Student: The target is a DUF465 domain-containing protein from Acidobacteriota, possibly just one domain of it: METVPPEDISARLMESNEEYRTLARKHSNYDRRLEELSARRFPSTDEQVETQRLKKLKLQLKDRMHAILREHQARAS

The starting binder is an antibody Fv, numbered sequentially along each chain: VH: EVKLQESGPSLVKPSQTLSLTCSVTGDSVTKHGWSWIRQFPGNRLEYMGFVSSSGDTTYNPSLKSRISITRDTSKNQYYLDLNSVTTEDTAVYYCANRGLAYWGQGTTVTVSS VL: DIELTQSPATLSVTPGNSVSISCRASQSVTVIHGLNLLFWYQQKSHESPRLLIKYGSRLVSGIPSRFSGSGSGTDFTLSINSVETEDLAVYFCQQGFGDPRTFGGGTKLEIK

A model of the two together, with the target as the first chain:
């Protein structure tokens, strides 16, 4: 019972941790916007810049979310 | 066990402010986020907004200019204020935790002249 | 806003039979690690909603095992195996991904 799967910890964090919930929603919104941009045949210069910016931001959010998740896994063990 | 209880007037006149209280027992109002939801005649549910454990608020954009959610930590209560009501605001109002797992019993508010 | 479309609007069933209720979201409600921010509620007459299913498929403690949930992304299903007369209610899906959170229009389950 000591090791909790990441998705179980993620669900608990979505309910109890304001930072984690905010990060998860932002990450998914950036992901959705990136899917929209990737569907463009002829992206404008602004759209190309936005794509690169969102990829960077999405990575930063994911890294912070993993850090929070690891902290909670360590306390659970 | 967390328990939530709505209180406030059952009748409000158009153009007035609807003010409701949710009393929380079994947990601290500052440790979690808390929500307001309403249910119109005909069963449609609308999420109105919430206040976070840090006191930050998030409101449904359809209500943003009219809604305020606040809390009083000493009374372990949180509040809904909805300004400039019309008959279309007639509904059952629920308080709930952020995860919407614990709901109050609901209080019926009628907006009528 | 993320729209949730439930179908059918009304279901009539003989006790002992099984039913399924569909909830379709206008955009995906699945987040990192595959977590589905989709929830199912039961509301009996003159009661507040009761949470049945969390995260698309996770049965809430104390809810009978005849209730189950499935799906991901935009398409979700609530299933009730061997419906009982006490299951007479309106059933709602709710998404927690978007701002604002939204509910489906409800499915009324009638018992013959």
């Amino acid at each position: 019972m000591e090791t909790v799967p990441p998705e179980d910890i993620s669900a608990r964090l979505m309910e109890s941790n304001e930072e984690y919930r905010t990060l998860a929603r932002k990450h998914s919104n950036y992901d959705r916007r990136l899917e929209e941009l990737s569907a463009r045949r002829f992206p404008s210069t602004d759209e190309q810049v936005e794509t690169q910016r969102l990829k960077k931001l999405k990575l930063q959010l994911k890294d912070r979310m993993h850090a929070i998740l690891r902290e909670h896994q360590a306390r659970a063990s | 066990e967390v328990k939530l209880q709505e209180s406030g007037p059952s009748l409000v006149k158009p153009s007035q402010t609807l003010s409701l209280t949710c009393s929380v027992t079994g947990d601290s109002v500052t440790k979690h986020g808390w929500s307001w939801i309403r249910q119109f005649p005909g069963n449609r549910l609308e999420y109105m907004g919430f206040v976070s454990s840090s006191g930050d608020t998030t409101y449904n954009p359809s209500l943003k200019s009219r809604i305020s959610i606040t809390r009083d930590t000493s009374k372990n209560q949180y509040y809904l204020d909805l300004n400039s009501v019309t008959t279309e605001d007639t509904a059952v109002y629920y308080c709930a935790n952020r995860g919407l797992a614990y709901w109050g019993q609901g209080t019926t508010v009628t907006v009528s002249s | 806003d993320i729209e949730l479309t439930q179908s059918p609007a009304t279901l009539s069933v003989t006790p002992g039979n099984s039913v399924s209720i569909s909830c379709r979201a206008s955009q995906s409600v699945t987040v990192i690690h595959g977590l589905n921010l989709l929830f199912w509620y039961q509301q009996k007459s003159h009661e507040s909603p009761r949470l049945l299913i969390k995260y698309g498929s996770r049965l809430v403690s104390g809810i009978p095992s005849r209730f189950s949930g499935s799906g991901s992304g935009t398409d979700f299903t609530l299933s009730i195996n061997s419906v009982e007369t006490e299951d007479l209610a309106v059933y709602f899906c709710q998404q927690g991904f978007g701002d604002p959170r939204t509910f489906g229009g409800g499915t009324k389950l009638e018992i013959k």

Where does it sit?

Tutor: On a helical surface where the target's Ala11 and Met14 lie among charged residues such as Glu15, Arg21 and Arg25. Every structure and binding effect here comes from computation, not experiment. Each mutant is compared with the reference, the best design so far.

Student: With serine in place of VH Ala101 and phenylalanine in place of VL His33, is the Fv a weaker or stronger partner?

Tutor: Stronger, by prediction, so this becomes the reference. His33 only grazed the target, whereas phenylalanine rests against its Glu7, His66 and Leu69. VH 101 has no steady contact either way. The greasier ring is the likelier cause, though the mutations aren't separated.

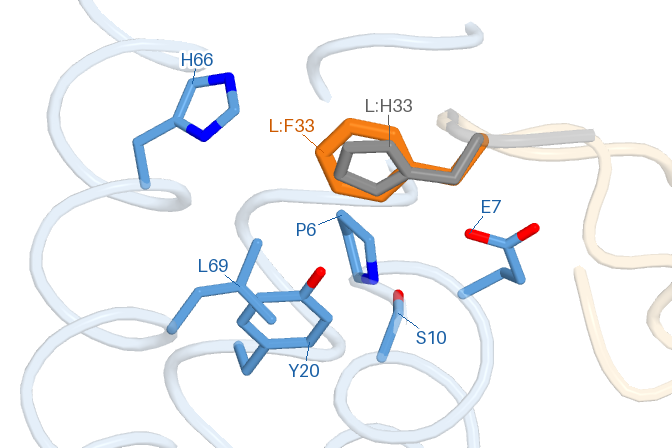
Phenylalanine in place of VL His33 near the target's Glu7, His66 and Leu69, with the old side chain gray, the new orange and target residues blue. Only one of the repeated predictions is pictured each time, with dashes for its possible hydrogen bonds; the text counts only contacts that most of the models share.

Student: With leucine in place of VL Thr30, isoleucine in place of VL Leu35 and aspartate in place of VL Phe97, does it hold on as well?

Tutor: No, less well in the prediction, so the reference stays. Leu30 and Ile35 both make contact, but the pose shifts. Phe97 lay against the target's Arg25 and Ser28; aspartate instead meets its Met14, a poor match for a charge, and VL Leu37 loses that methionine.

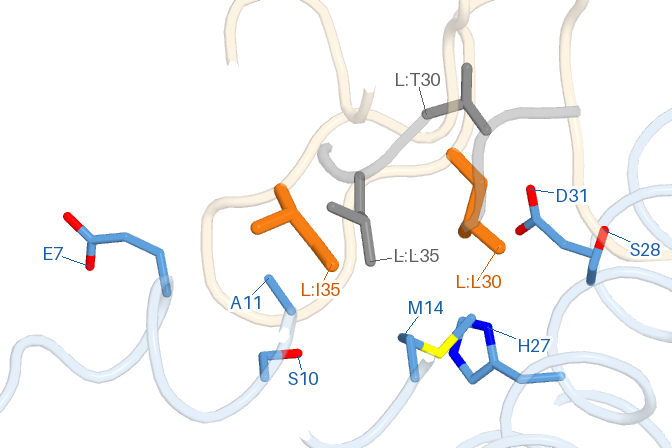
Isoleucine at VL 35 and leucine at VL 30, with the target's Ser10, Ala11 and Ser28.

Student: Is serine in place of VH Arg98, with threonine in place of VL Ile32, worth pursuing?

Tutor: No, predicted binding is worse, and no reliable pose emerges. Arg98 hydrogen-bonded to the target's Glu15 backbone, and Ile32 nestled against its His27, Lys62 and Met65. Smaller polar residues may supply neither the reach nor the nonpolar surface.

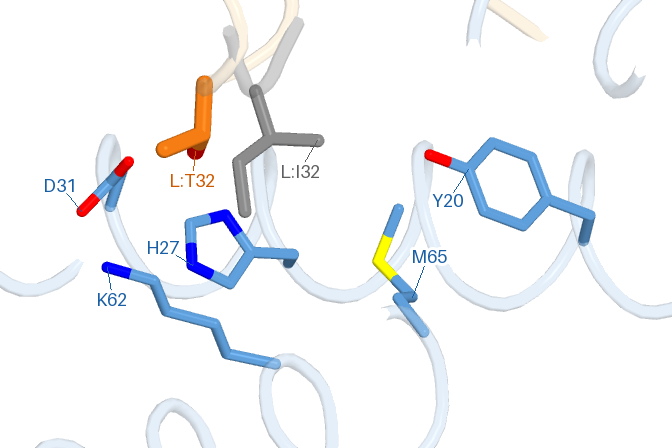
Threonine in place of VL Ile32, laid onto the earlier pose beside the target's His27, Lys62 and Met65.

Student: Do tryptophan in place of VH Arg98, tyrosine in place of VL Ile32 and tryptophan in place of VL Tyr55 weaken or strengthen it?

Tutor: They weaken it, the prediction says. Trp98 leans on the target's Arg21 and Tyr32 hydrogen-bonds to its His66. But the bonds from Arg98 to its Glu15, and from Tyr55 to its Ala11 and Glu15, disappear, perhaps outweighing those gains.

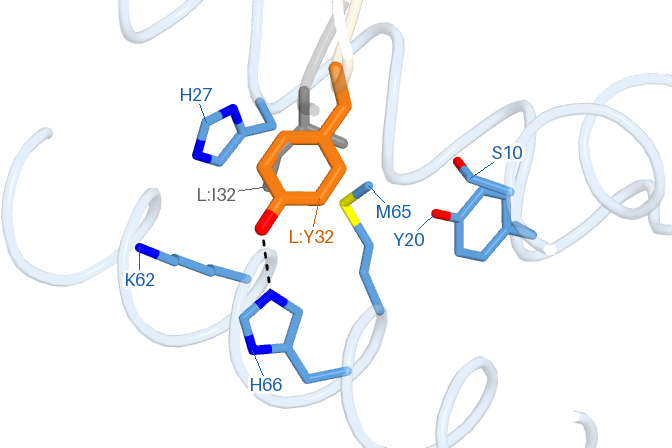
Tyrosine in place of VL Ile32, near the target's His27, Met65 and His66.

Student: Does it hold on as well with asparagine in place of VL Gly34?

Tutor: Yes, about as well, as modelled, and the reference stands. Neither residue steadily touches the target. VL Gly96 loses a backbone hydrogen bond to the target's Arg21, at no evident cost.

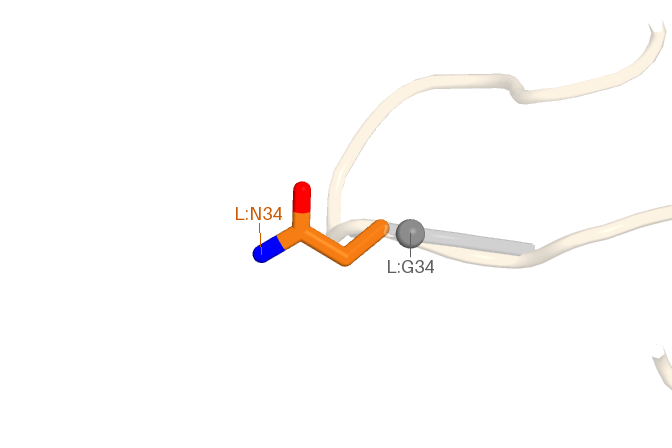
Asparagine in place of VL Gly34, with no target residue close enough to draw.

Student: Are phenylalanine in place of VL Gln27, tryptophan in place of VL Arg58 and phenylalanine in place of VL Gly96 worth pursuing?

Tutor: Not for predicted binding, which hardly changes. Polar links to the target's Arg32, Asp8 and Arg21 give way to ring packing on those same residues, and Phe96 also reaches its Met14 and Glu15. The trade seems to break even.

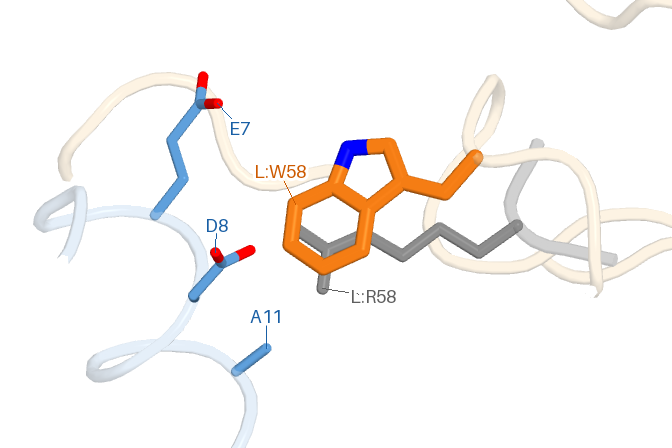
Tryptophan in place of VL Arg58, beside the target's Glu7, Asp8 and Ala11.

Student: Is it weaker or stronger with tyrosine in place of VL Gln27, methionine in place of VL Tyr55 and valine in place of VL Arg58?

Tutor: Neither, by prediction, so nothing is kept. Met55 still covers the target's Ala11 but lacks tyrosine's hydrogen bonds, and Val58 gives up the salt bridge to its Asp8. Tyr27 bonds to its Asn29 as well as Arg32, which may compensate.

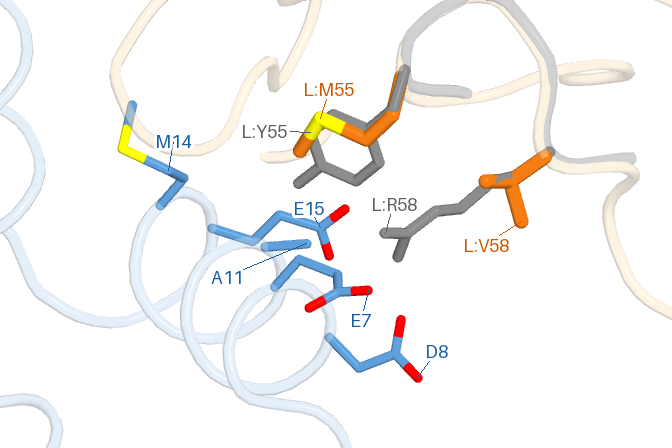
Methionine at VL 55 and valine at VL 58, with the target's Asp8, Ala11 and Glu15.

Student: Does it hold on as well with methionine in place of VL Ile32, asparagine in place of VL Gly34 and lysine in place of VL Ser57?

Tutor: Yes, and is expected to hold better, making this the reference. Met32 keeps isoleucine's contacts with the target's His27, Lys62 and Met65. Asn34 and Lys57 now brush its Glu7, which gains a salt bridge from VL Arg58. Asn34 alone was neutral, so the flexible methionine or the added positive charge may matter more.

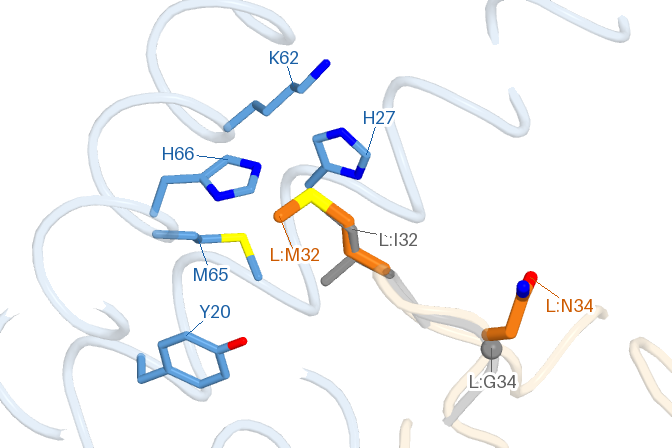
Methionine at VL 32 and asparagine at VL 34, with the target's His27, Lys62 and Met65.

Student: Is it worth going back to histidine in place of VL Phe33 and serine in place of VL Lys57?

Tutor: No, computed binding is worse. Histidine still meets the target's Pro6 and Leu69 but loses its His66, and serine falls short of its Glu7. VL Thr30, Val31 and Met32 also shed contacts, suggesting that phenylalanine helps seat the whole CDR-L1 loop, though losing lysine may contribute.

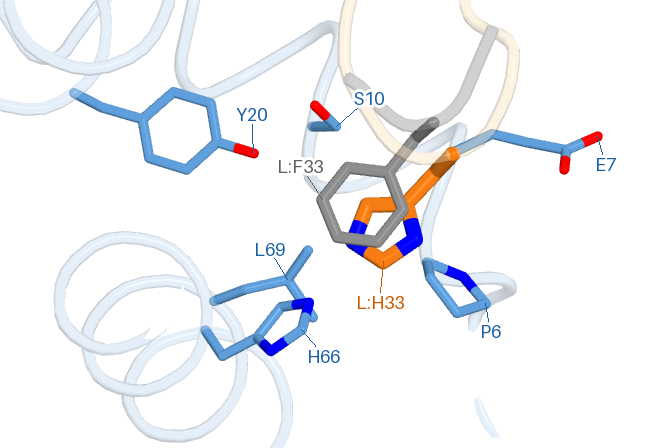
Histidine in place of VL Phe33, near the target's Pro6, His66 and Leu69.

Student: Is it weaker or stronger with asparagine in place of VL Gly96 and serine in place of VL Arg101?

Tutor: Apparently neither, in the model, so the reference remains. Gly96 only skimmed the target's Arg25; Asn96 forms a backbone hydrogen bond with it, while VL Asp99 loses its salt bridge there. VL 101 has no steady contact before or after.

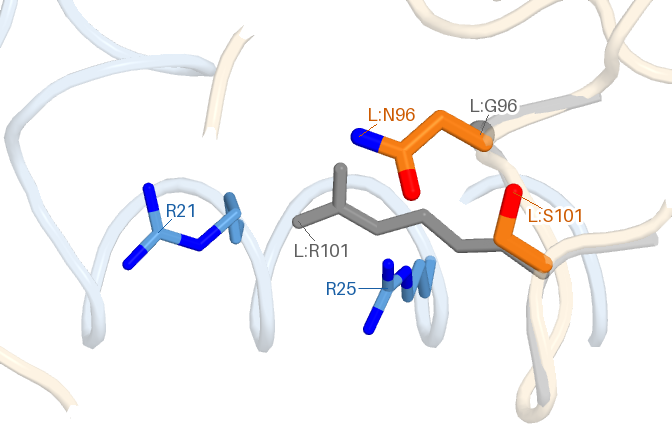
Asparagine at VL 96 and serine at VL 101, with the target's Arg21 and Arg25.

Student: Does it hold on as well with phenylalanine in place of VH Gly99 and aspartate in place of VL Gly98?

Tutor: Better still, by prediction, and both join the reference. The glycines offered little or no contact. Now Phe99 lies against the target's Glu15 and Arg21, and Asp98 takes over the Arg25 salt bridge from VL Asp99. VL Lys57 also pairs with the target's Glu7, though VL Gln27 loses its hydrogen bond to Arg32. Either mutation could explain the gain.

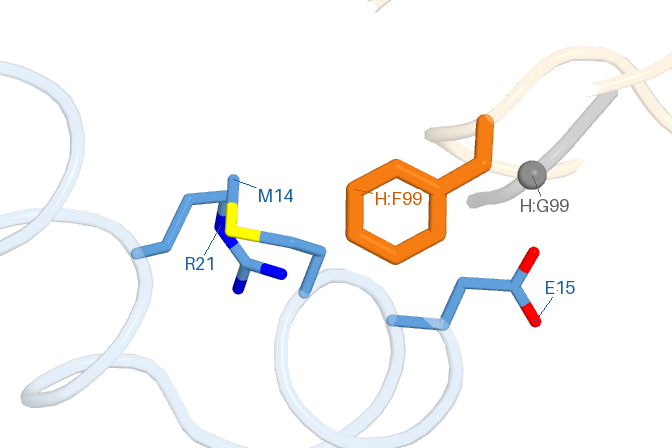
Phenylalanine in place of VH Gly99, by the target's Met14, Glu15 and Arg21.

Student: Are leucine in place of VL Phe33 and arginine in place of VL Leu35 worth pursuing?

Tutor: No, predicted binding is far worse, with no trustworthy pose. Phe33 spanned the target's Pro6, Ser10, His66 and Leu69, while Leu35 sat on its Ser10 and Ala11. Leucine offers less surface than the ring, and a long, charged arginine may not fit against those small residues.

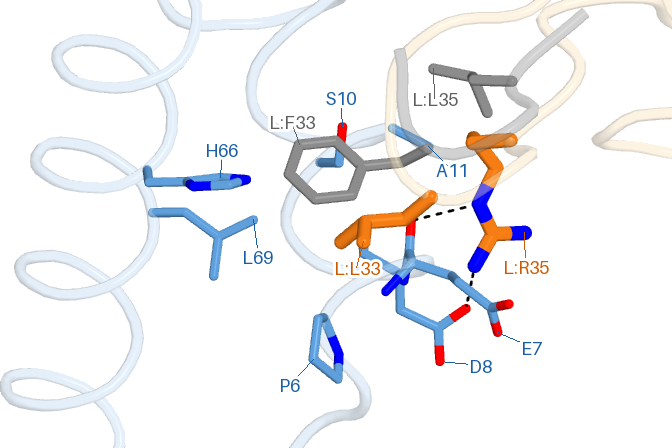
Leucine at VL 33 and arginine at VL 35, with the target's Ser10, Ala11, His66 and Leu69.

Student: Is it weaker or stronger with just isoleucine in place of VL Leu35?

Tutor: Much weaker, the calculation indicates. Isoleucine touches the same Ser10 and Ala11 on the target, so local contacts don't explain it. Elsewhere, VL Phe97 leaves the target's Arg25, and VL Arg101 nears the like charges of its Arg21 and Arg25. Perhaps branching closer to the backbone changes how the Fv sits.

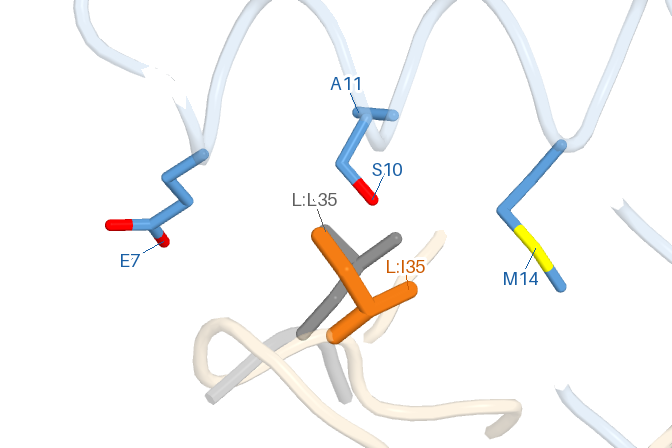
Isoleucine in place of VL Leu35, next to the target's Ser10 and Ala11.

Student: Does it hold on as well with alanine in place of VL Val31, tyrosine in place of VL Leu37 and glutamine in place of VL Asp99?

Tutor: No, less well, as modelled. Alanine loses valine's contact with the target's Ala24, and glutamine loses a faint one with its Arg25. Tyr37 still meets its Met14, but VL Tyr55 loses its hydrogen bonds, possibly through crowding by the larger ring.

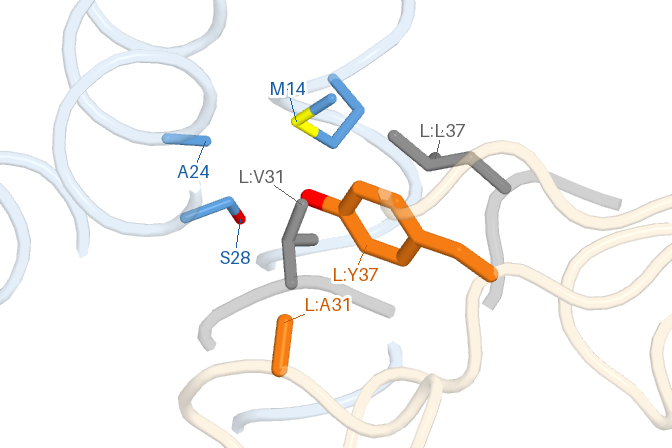
Tyrosine at VL 37 and alanine at VL 31, with the target's Met14 and Ala24.

Student: Are glutamine in place of VL Leu37 and glutamate in place of VL Asp99 worth pursuing?

Tutor: No, binding is expected to be worse. Polar glutamine scarcely reaches the target's Met14, which leucine covered, and glutamate keeps the charge but makes no steady contact. Lost nonpolar packing is a plausible cause, though not isolated.

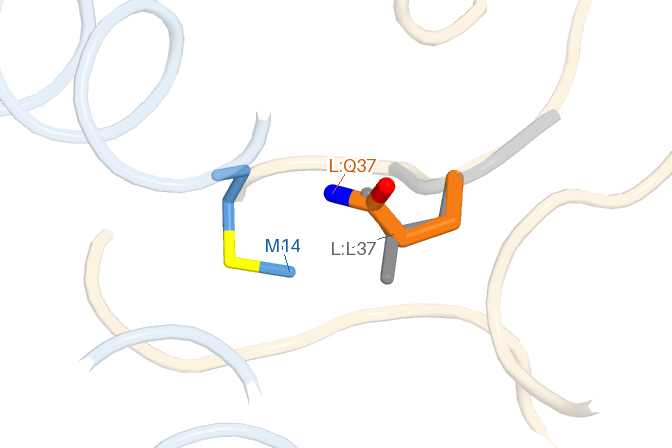
Glutamine in place of VL Leu37, near the target's Met14.

Student: Is it weaker or stronger with isoleucine in place of VL Pro100?

Tutor: Stronger, by prediction, and it becomes the reference. Neither residue steadily touches the target, so the effect looks indirect. Removing proline's constraint may let CDR-L3 adjust: VL Asp99 regains its salt bridge to the target's Arg25, although VL Lys54 loses one to its Glu15.

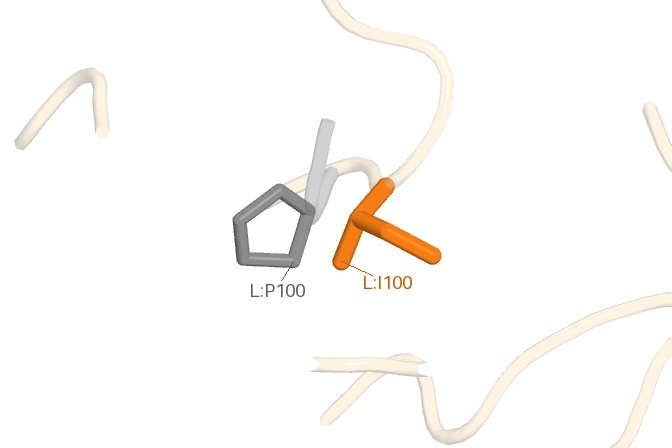
Isoleucine in place of VL Pro100, with no target residue near enough to show.

Student: Which design is best overall?

Tutor: That one, predicted to bind far better than the start, with a confidently modelled interface. It carries VH Phe99 and Ser101, and VL Met32, Phe33, Asn34, Lys57, Asp98 and Ile100: VH: EVKLQESGPSLVKPSQTLSLTCSVTGDSVTKHGWSWIRQFPGNRLEYMGFVSSSGDTTYNPSLKSRISITRDTSKNQYYLDLNSVTTEDTAVYYCANRFLSYWGQGTTVTVSS VL: DIELTQSPATLSVTPGNSVSISCRASQSVTVMFNLNLLFWYQQKSHESPRLLIKYGKRLVSGIPSRFSGSGSGTDFTLSINSVETEDLAVYFCQQGFDDIRTFGGGTKLEIK

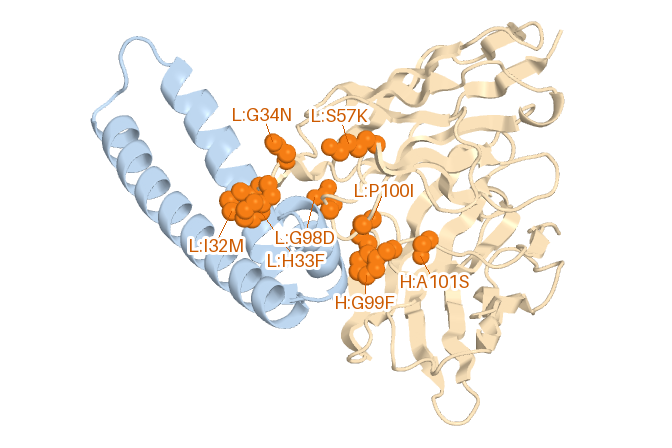
The whole final complex, with the target pale blue, the binder pale orange and side chains that differ from the start as orange spheres.

Student: So what does this target want?

Tutor: The predictions favor nonpolar packing from CDR-L1: Leu35 on the target's Ser10 and Ala11, Phe33 on its Pro6, His66 and Leu69, Met32 on its His27 and Met65, and Leu37 on its Met14. The rings of VH Phe99 and VL Phe97 add packing at its Glu15 and Arg25.

Around these, they favor complementary charges: VL Lys57 and Arg58 facing the target's Glu7 and Asp8, VH Arg98 facing its Glu18, and VL Asp99 facing its Arg21 and Arg25, with isoleucine rather than proline at VL 100. VL 27, 34, 58 and 96 seem more forgiving.

Above all, they argue against replacing VL Leu35, even with isoleucine. On evidence from combined mutations, they also disfavor small or polar substitutes at the packing positions, and losing VH Arg98.